A lysine on a strand of the target, just ahead of an alanine-rich loop, is the landmark of this site, offering a binder both a charged tip and a long hydrocarbon stem. The target is a surface antigen domain-containing protein from Stappiaceae, possibly just one domain of it, and the binder is a 118-residue nanobody. All structures and outcomes here are computed predictions, and none comes from an assay.

Target sequence: MLAACSPTASVKPDAQSNTVLTNQDQRLARGAFQNALEKSMSGKSVTWKNAATGASGSITPVKTWKTSAGVYCREYRERIRLASGQSQTNKGSACRSKGGTWQTA

Starting nanobody: QVQLQESGGGLVQPGGSLRLSCIASGRTSGIHAMGWFRQVPGKERTFVSGIDLDDGSTYYVNSVKGRFTISRDRAKNTVYLQMNSLKPEDTAVYYCAANEKYEPEEYWGQGTQVTVSS

Folding the sequences together gives this model.
Amino acid sequence: MLAACSPTASVKPDAQSNTVLTNQDQRLARGAFQNALEKSMSGKSVTWKNAATGASGSITPVKTWKTSAGVYCREYRERIRLASGQSQTNKGSACRSKGGTWQTA
Amino acid sequence: QVQLQESGGGLVQPGGSLRLSCIASGRTSGIHAMGWFRQVPGKERTFVSGIDLDDGSTYYVNSVKGRFTISRDRAKNTVYLQMNSLKPEDTAVYYCAANEKYEPEEYWGQGTQVTVSS
Repeated sequence: MLAACSPTASVKPDAQSNTVLTNQDQRLARGAFQNALEKSMSGKSVTWKNAATGASGSITPVKTWKTSAGVYCREYRERIRLASGQSQTNKGSACRSKGGTWQTA
Repeated sequence: QVQLQESGGGLVQPGGSLRLSCIASGRTSGIHAMGWFRQVPGKERTFVSGIDLDDGSTYYVNSVKGRFTISRDRAKNTVYLQMNSLKPEDTAVYYCAANEKYEPEEYWGQGTQVTVSS
């Protein structure tokens, strides 16, 4: 029998009170980000939800422009909600790289 | 396409137990997460419990921790939610959900009613 090491009792009953995105949450979010910026019209959201953690989010492109160098860029709004109820709204911009992926500015 | 089918809902008295099942069928090899959400009329669907199918990690909302247990049968592409010590506040339609690894879309079942009343 292992020494009587038990988990600390100070953990709240919600042992998976997810206050940060897990690796799988981040993969889903990155997929939604790329999908929205590549394919969605401005104003149309792409959402994601992790059935394991209950985390969710959305990406909404807001406007699109092309730089003088011919690079496509988009402004977007992002919402993230954790199963704990914690939520966050962000705005940003990203530009399409030569490799075909959108990278934040 | 992935199709999810829930079963096991019903009417129970407070303190009772139910076991929900969710069977995934179709192109299931890419499913990485499955879980349960619940909805009362007029409110948003909320997370109850989920399981990461790659590493087995389980997650629970605080209000069900210690009363509900999620488990899986990998060979049957099935997840279970054992619901013990049920309370009237657990009354809802319970939905199964699943995700593929890199796809932002999720799959949903049709829902199964759980009613806890005396």

Numbering runs sequentially along each chain, with no antibody scheme. At the start, the binder's framework residues Phe37 and Trp108 lie against that lysine, Lys49, while binder Phe47 and Tyr59 cover the target's loop around Ala52 and Thr53. Binder Glu44 forms a salt bridge with target Arg81. Each candidate is made from the incumbent, the best design so far, and compared with it.

With Ala33Val on the binder, predicted affinity falls far below the incumbent's. Ala33, in CDR1, rests against the target's Ala51 and Ala52, and with valine there the complex cannot be modelled reliably. A branched side chain probably does not fit where a methyl group meets the loop. The starting design stays.

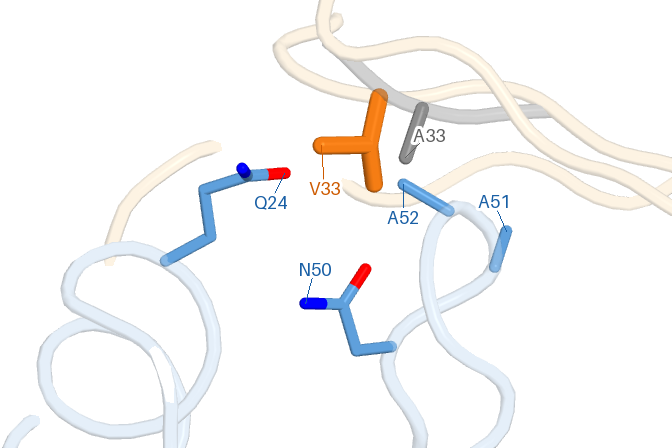
Ala33Val near target Ala51 and Ala52, with the old side chain gray, the new one orange and target residues blue. Throughout, dashed lines are the polar contacts of just the one model drawn; the discussion ignores those that don't recur across predictions.

Once Pro104Val is made, the modelled interaction with the target is strengthened. The CDR3 proline touches target Ala32, in a helix, and Val46, in a strand, whereas valine keeps only Ala32, so the contacts do not explain the gain. Valine remains hydrophobic while freeing the backbone from proline's ring, which may help. This candidate becomes the incumbent.

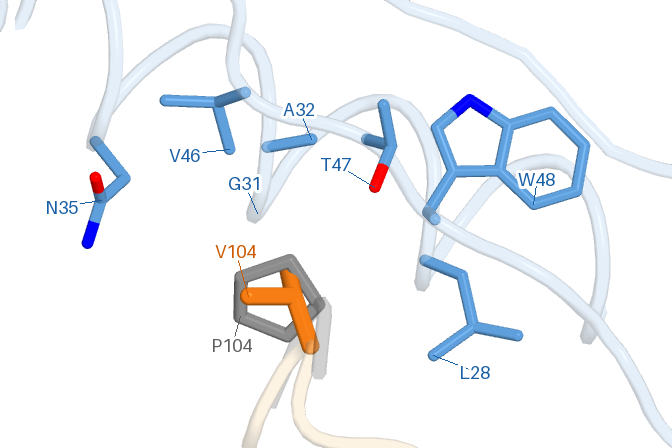
Pro104Val beside target Ala32, Val46 and Trp48.

Under Glu106Ala, predicted binding is much better. The CDR3 glutamate lies against target Lys49 without forming a salt bridge, and alanine only grazes it. Binder Val104 gains target Trp48, while binder Ala33 loses target Ala51. Perhaps a long polar side chain here sheds water for too little return. The swap is carried forward alongside Val104.

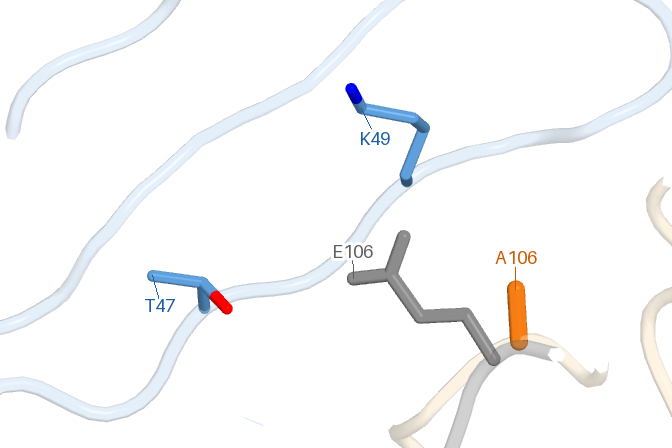
Glu106Ala near target Thr47 and Lys49.

Predicted affinity for the Asp55Gly + Tyr59Leu + Glu105His candidate goes down. In CDR2, position 55 has no lasting contact either way, and Leu59 keeps the tyrosine's contact with target Thr53 but trades Ala52 for Gln16. In CDR3, His105 brushes target Thr47 as glutamate does, and Val104 loses target Trp48. Losing an aromatic cover over the loop may matter, but no swap is isolated. All three are dropped.

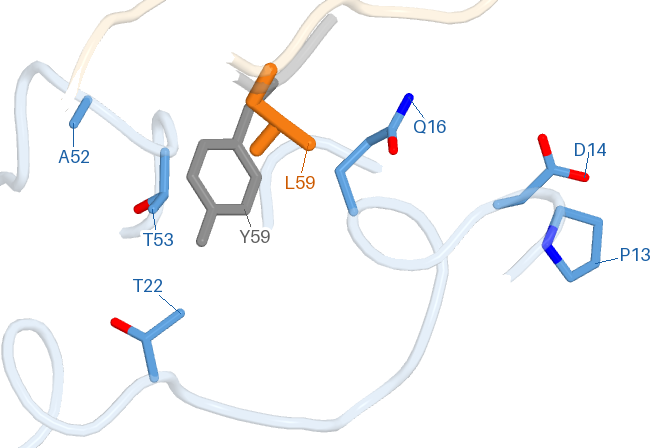
Tyr59Leu near target Gln16, Ala52 and Thr53.

The Asp55Glu + Ser57Thr + Ala106Leu combination leaves predicted affinity about where it is. Both CDR2 positions stay clear of the target. Leu106 settles against target Lys49 while binder Trp108 loses it, so one nonpolar partner for the lysine's stem seems to replace another. The incumbent stays.

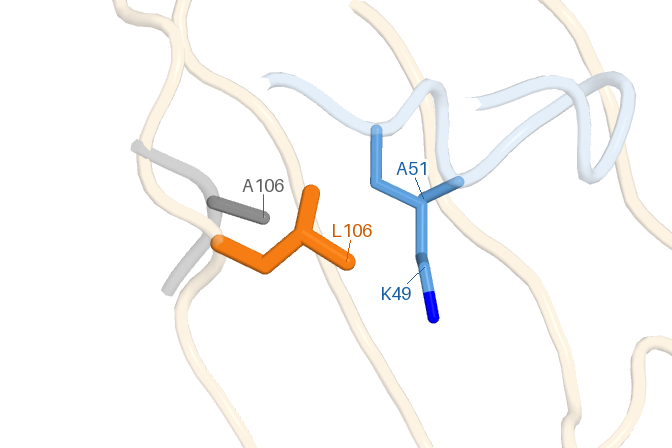
Ala106Leu beside target Lys49 and Ala51.

With Ala106Gln, predicted affinity drops steeply. Glutamine lies along target Lys49 and hydrogen-bonds to its backbone, and binder His32 gains a backbone hydrogen bond with target Gln24. However, binder Phe37, Val104 and Trp108 lose target Gly54, Trp48 and Lys49, respectively. Since leucine is tolerated in combination while glutamate and glutamine both trail alanine, the trouble is plausibly polarity together with length. Ala106 is kept.

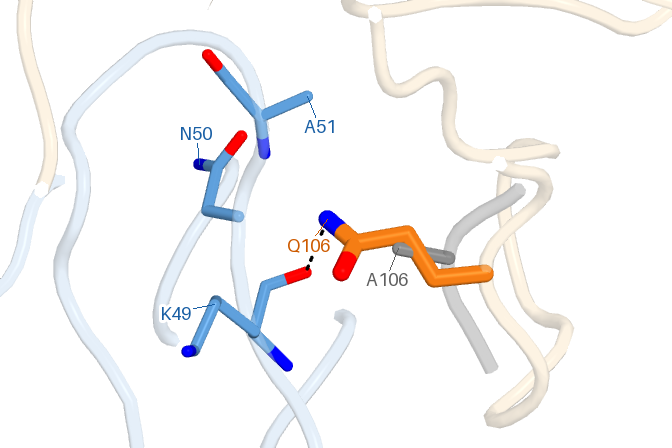
Ala106Gln near target Lys49, Asn50 and Ala51.

Once Thr58Ile is made, the modelled interaction is largely preserved. This CDR2 position skims target Asp14 as threonine, and Ala15 and Gln16 as isoleucine, so the added hydrocarbon finds little to bury. Binder Val104 loses target Trp48 at no evident cost. The swap is not kept.

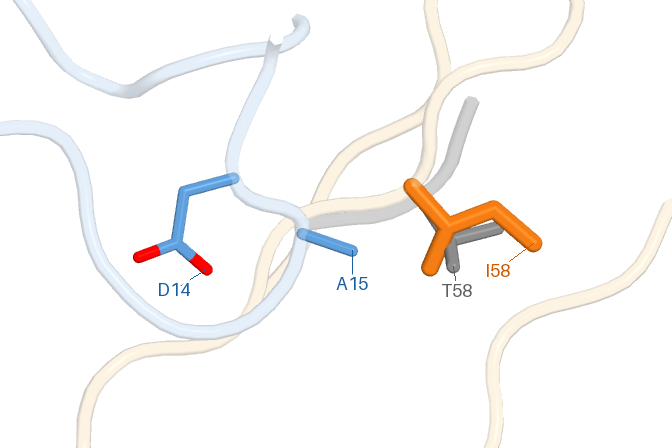
Thr58Ile near target Asp14 and Ala15.

Under Ala97Phe, predicted binding is much worse. Ala97, at the base of CDR3, only just reaches target Ala51, and the phenylalanine candidate has no dependable placement on the target. The ring probably takes space that the target's loop needs. The incumbent holds.

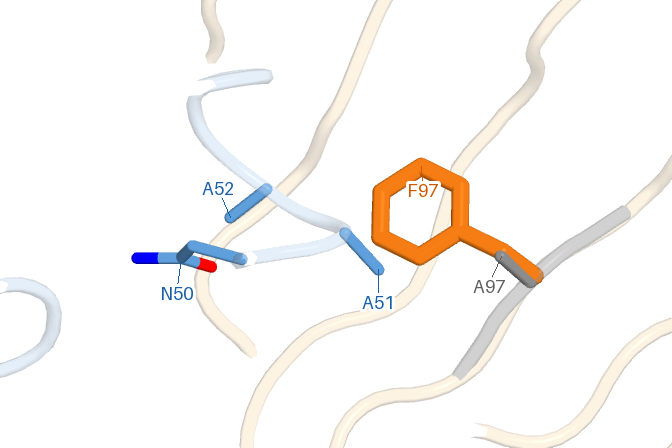
Ala97Phe laid onto the incumbent's pose, near target Asn50, Ala51 and Ala52.

Predicted affinity for Asp55Ser + Tyr102Gly + Val104Pro stays about the same. Neither position 55 nor CDR3's position 102 holds a steady contact, before or after. Pro104 gives up target Ala32, keeps Trp48 and makes a main-chain hydrogen bond with Lys49, while binder Glu105 now hydrogen-bonds to target Thr47. Valine's earlier advantage over proline may therefore depend on its neighbours. Nothing is carried forward.

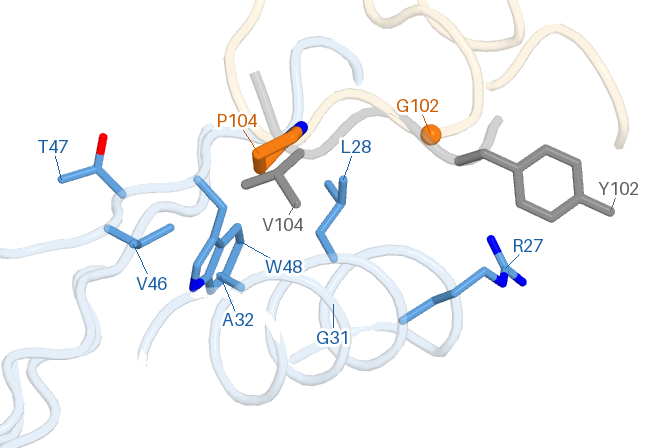
Val104Pro and Tyr102Gly near target Arg27, Ala32 and Trp48.

The Asp52Arg swap compromises predicted affinity. The binder's CDR2 aspartate lightly touches target Ala52, whereas arginine brings a positive charge close to target Arg27. Repulsion between the two is the likely cost, and the aspartate stays.

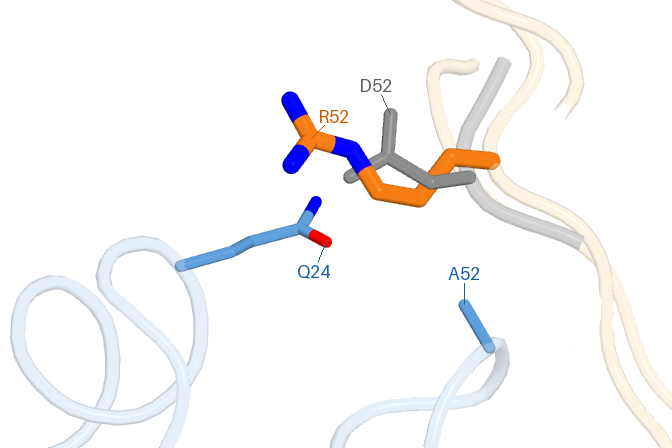
Asp52Arg near target Gln24 and Ala52.

With Gly56Arg, predicted affinity roughly matches the incumbent's. Neither residue at this CDR2 position engages the target, so this arginine presumably sits in solvent. Binder Val104 loses target Trp48, again without apparent penalty. The incumbent is unchanged.

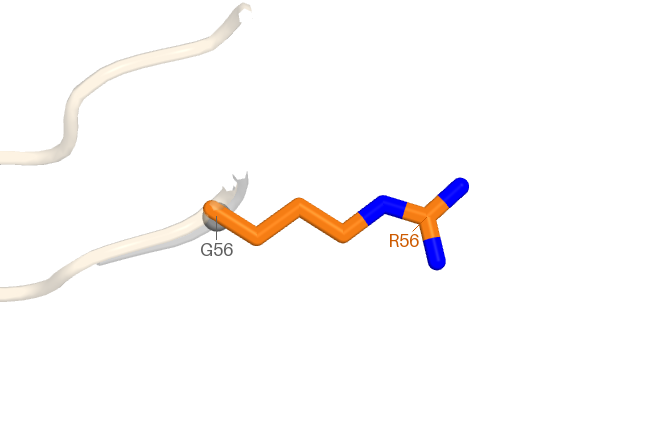
Gly56Arg with the old binder laid onto the new pose and no target residue close enough to draw.

Once Met34Ile + Ser57Arg + Asn99His is made, the modelled interaction is badly undermined. Position 34, in CDR1, grazes target Ala51 and Ala52 either way, and Arg57 newly brushes target Ala15. In CDR3, Asn99 hydrogen-bonds to the target backbone at Lys49 and Ala51; histidine leans on Asn50 and Ala51 but keeps only the Ala51 bond. Binder Trp108 also loses Lys49, although binder Ala33 and Tyr102 pick up target Ala51 and Arg27. The lost backbone bond is a plausible cause, though not an isolated one, and the set is dropped.

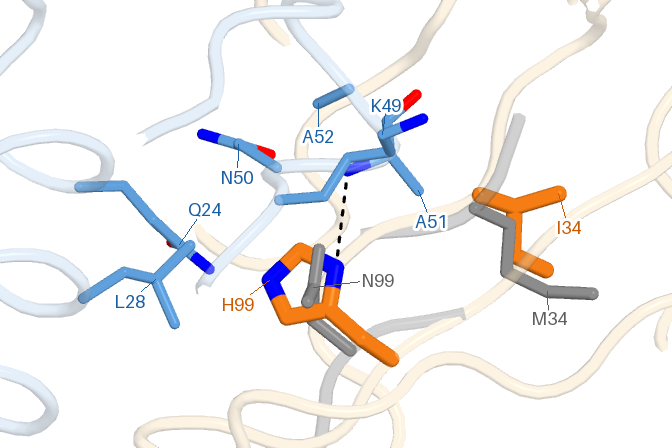
Asn99His and Met34Ile near target Lys49, Asn50, Ala51 and Ala52.

Under Gly50Leu + Ala97Tyr + Lys101Gln, predicted binding is far worse. In the incumbent, CDR2's Gly50 skims target Ala51 and Ala52, Ala97 skims Ala51, and CDR3's Lys101 has no stable partner. The candidate yields no trustworthy complex and is discarded. Crowding of the loop is likely, and the earlier Ala97Phe result suggests that tyrosine alone could be enough.

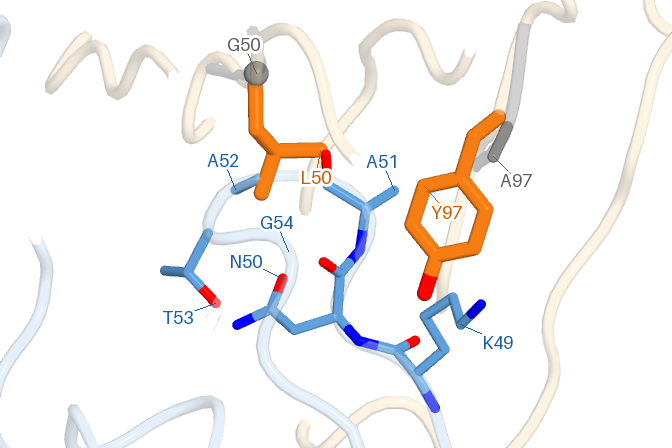
Gly50Leu and Ala97Tyr laid onto the incumbent's pose, near target Ala51, Ala52 and Thr53.

Predicted affinity for Ser57Trp + Lys101Asp + Ala106Arg goes down sharply. Of the original residues, only Ala106 reaches the target, at Lys49, and the candidate's binding mode is too uncertain to read. A long, positive arginine beside that lysine is a natural suspect, but the other swaps may contribute. None is kept.

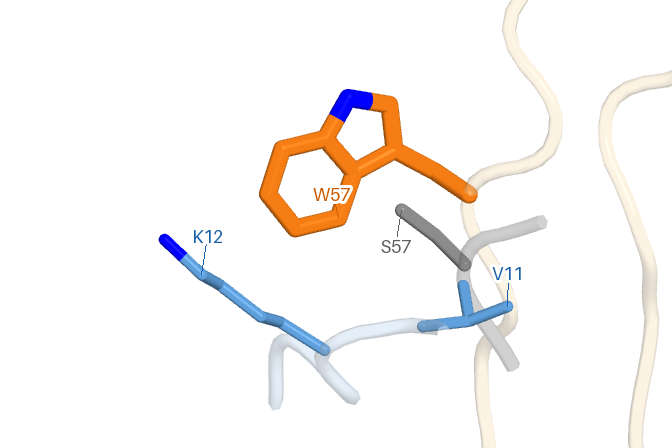
Ser57Trp near target Val11 and Lys12.

The Gly35Leu + Gly56Arg + Thr58Ser combination severely compromises predicted affinity. Gly35, in CDR1, just meets target Ala51, position 56 is out of contact and Thr58 skims target Asp14. No reliable complex emerges after the swaps. Because Gly56Arg is neutral alone and position 58 accepts isoleucine, suspicion falls on the bulk of Leu35. The incumbent stays.

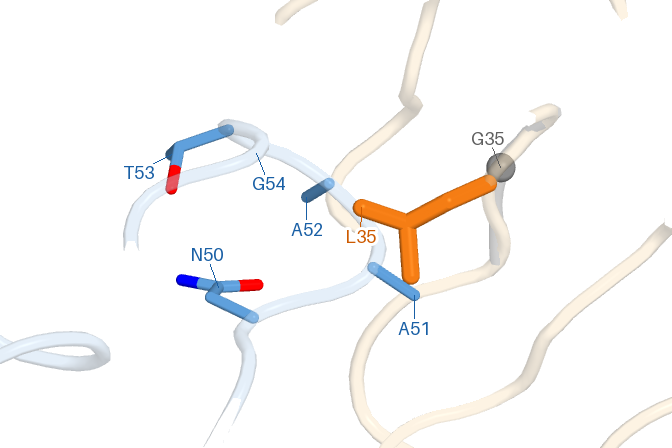
Gly35Leu laid onto the incumbent's pose, near target Asn50, Ala51 and Ala52.

With Gly35Asp alone, predicted affinity falls far below the incumbent's. The light contact with target Ala51 again gives way to a complex that cannot be placed with confidence. A charged and a hydrophobic replacement both fare badly, which suggests a shortage of room, with burial of a charge perhaps adding to it here. Gly35 remains.

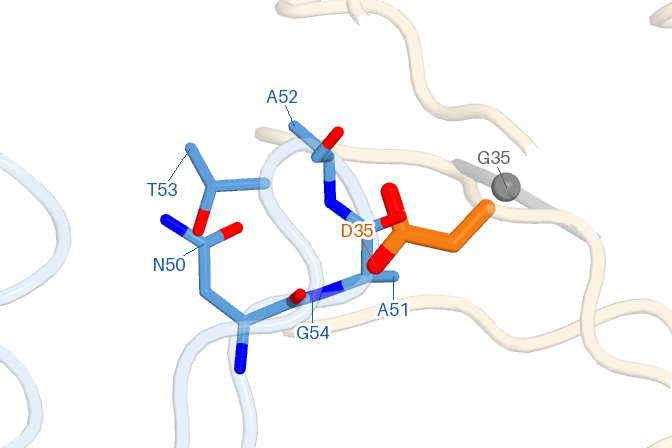
Gly35Asp laid onto the incumbent's pose, near target Ala51, Ala52 and Thr53.

Once Gly50Pro + Tyr59Asn + Asn99Gln is made, the modelled interaction is greatly weakened. All three original residues face the target's stretch from Lys49 to Thr53, and the binder now docks differently. Pro50 meets target Met41, Gly43 and Lys44, while Asn59 and Gln99 hydrogen-bond to the target backbone at Gly43 and Met41, respectively. Changing so much around the loop probably removes the original fit, and the candidate is dropped.

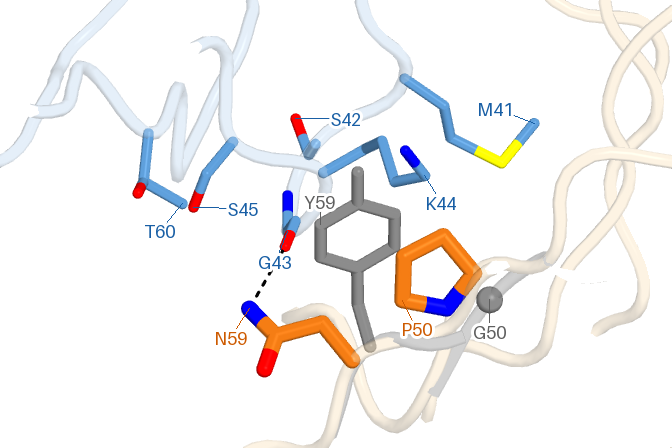
Tyr59Asn and Gly50Pro with the old binder laid onto the new pose, near target Met41, Gly43 and Lys44.

Under Asp52Met + Ser57Thr + Val104Leu, predicted binding is essentially unaffected. Binder Met52 rests on target Gln24 and Ala52, and Thr57 brushes target Pro13. Leu104 adds target Leu28 and Gly31 to valine's Ala32 and Trp48, plus a main-chain hydrogen bond with Lys49, and binder Lys101 gains a backbone hydrogen bond with Gln24. Positions 52 and 104 seem to accept larger nonpolar residues, but the added contacts bring no net gain, so the incumbent stays.

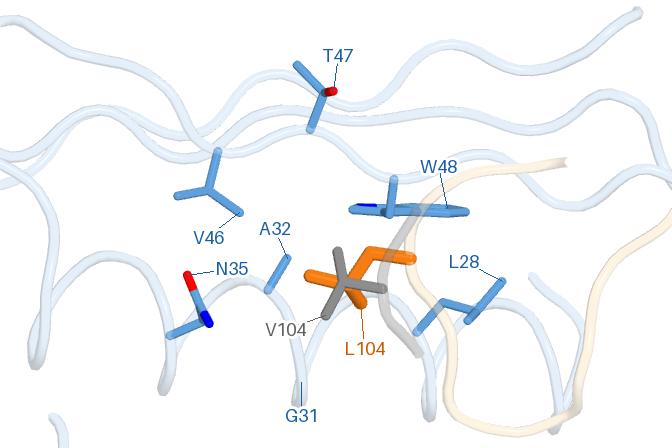
Val104Leu among target Leu28, Gly31, Ala32 and Trp48.

Predicted affinity for Ile31Thr + Thr58Lys + Glu105Asp goes up. Position 31, in CDR1, is out of contact either way, and Lys58 gives up a slight touch on target Asp14. Where Glu105 only grazes target Thr47, Asp105 hydrogen-bonds to it and lies against both Thr47 and Trp48, while binder Val104 gains a main-chain hydrogen bond with target Lys49. The shorter acid may draw CDR3 against the strand, although no swap can be credited alone. All three are carried forward.

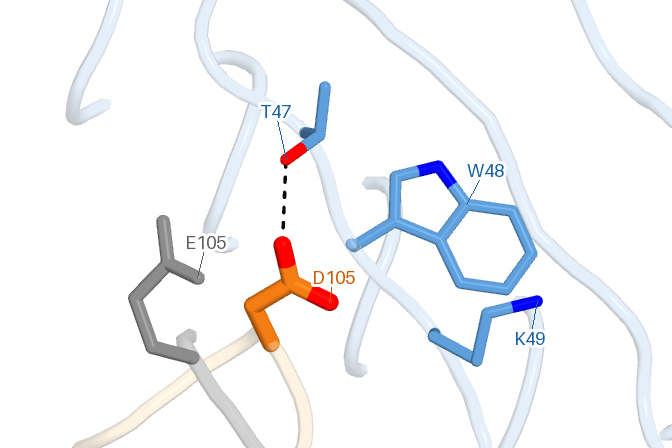
Glu105Asp beside target Thr47, Trp48 and Lys49.

The best design overall is Ile31Thr + Thr58Lys + Pro104Val + Glu105Asp + Glu106Ala. It is predicted to bind far better than the starting nanobody, with a confidently modelled interface.

Final nanobody: QVQLQESGGGLVQPGGSLRLSCIASGRTSGTHAMGWFRQVPGKERTFVSGIDLDDGSKYYVNSVKGRFTISRDRAKNTVYLQMNSLKPEDTAVYYCAANEKYEVDAYWGQGTQVTVSS

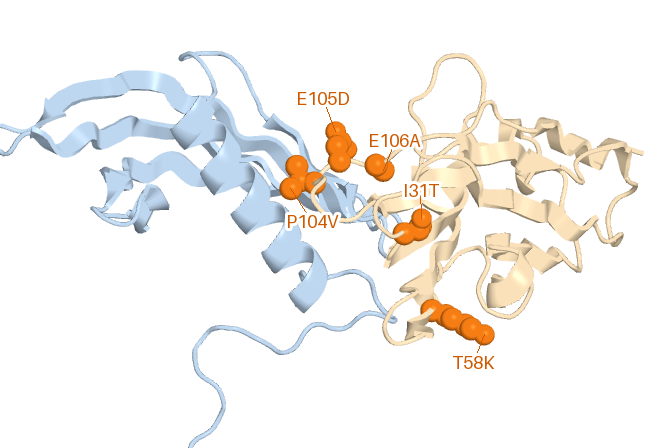
The whole final complex, with the target pale blue, the binder pale orange and the side chains that differ from the start as orange spheres.

Against this target, the predictions favor leaving room for its loop at Ala51 and Ala52. The binder residues facing it stay tiny: Ala33, Gly35, Ala97 and, on less direct evidence, Gly50. Around them, binder Phe37, Phe47 and Tyr59 provide aromatic cover, Trp108 lies on target Lys49, His32 hydrogen-bonds to target Gln24 and Glu44 pairs with target Arg81. Of these, only Tyr59 is ever varied, and never alone.

Along the target's strand, the predictions favor a compact amide at binder position 99 to bond to the backbone of Lys49 and Ala51, and a nonpolar residue at 104 against Ala32 and Trp48. A short acid at 105 reaching target Thr47 belongs to the best combination, and alanine suits 106. Binder positions 55 to 58 contribute little contact and appear fairly permissive. The predictions weigh against bulk facing the loop, long polar side chains at binder position 106, and a positive charge at binder position 52, near the target's Arg27.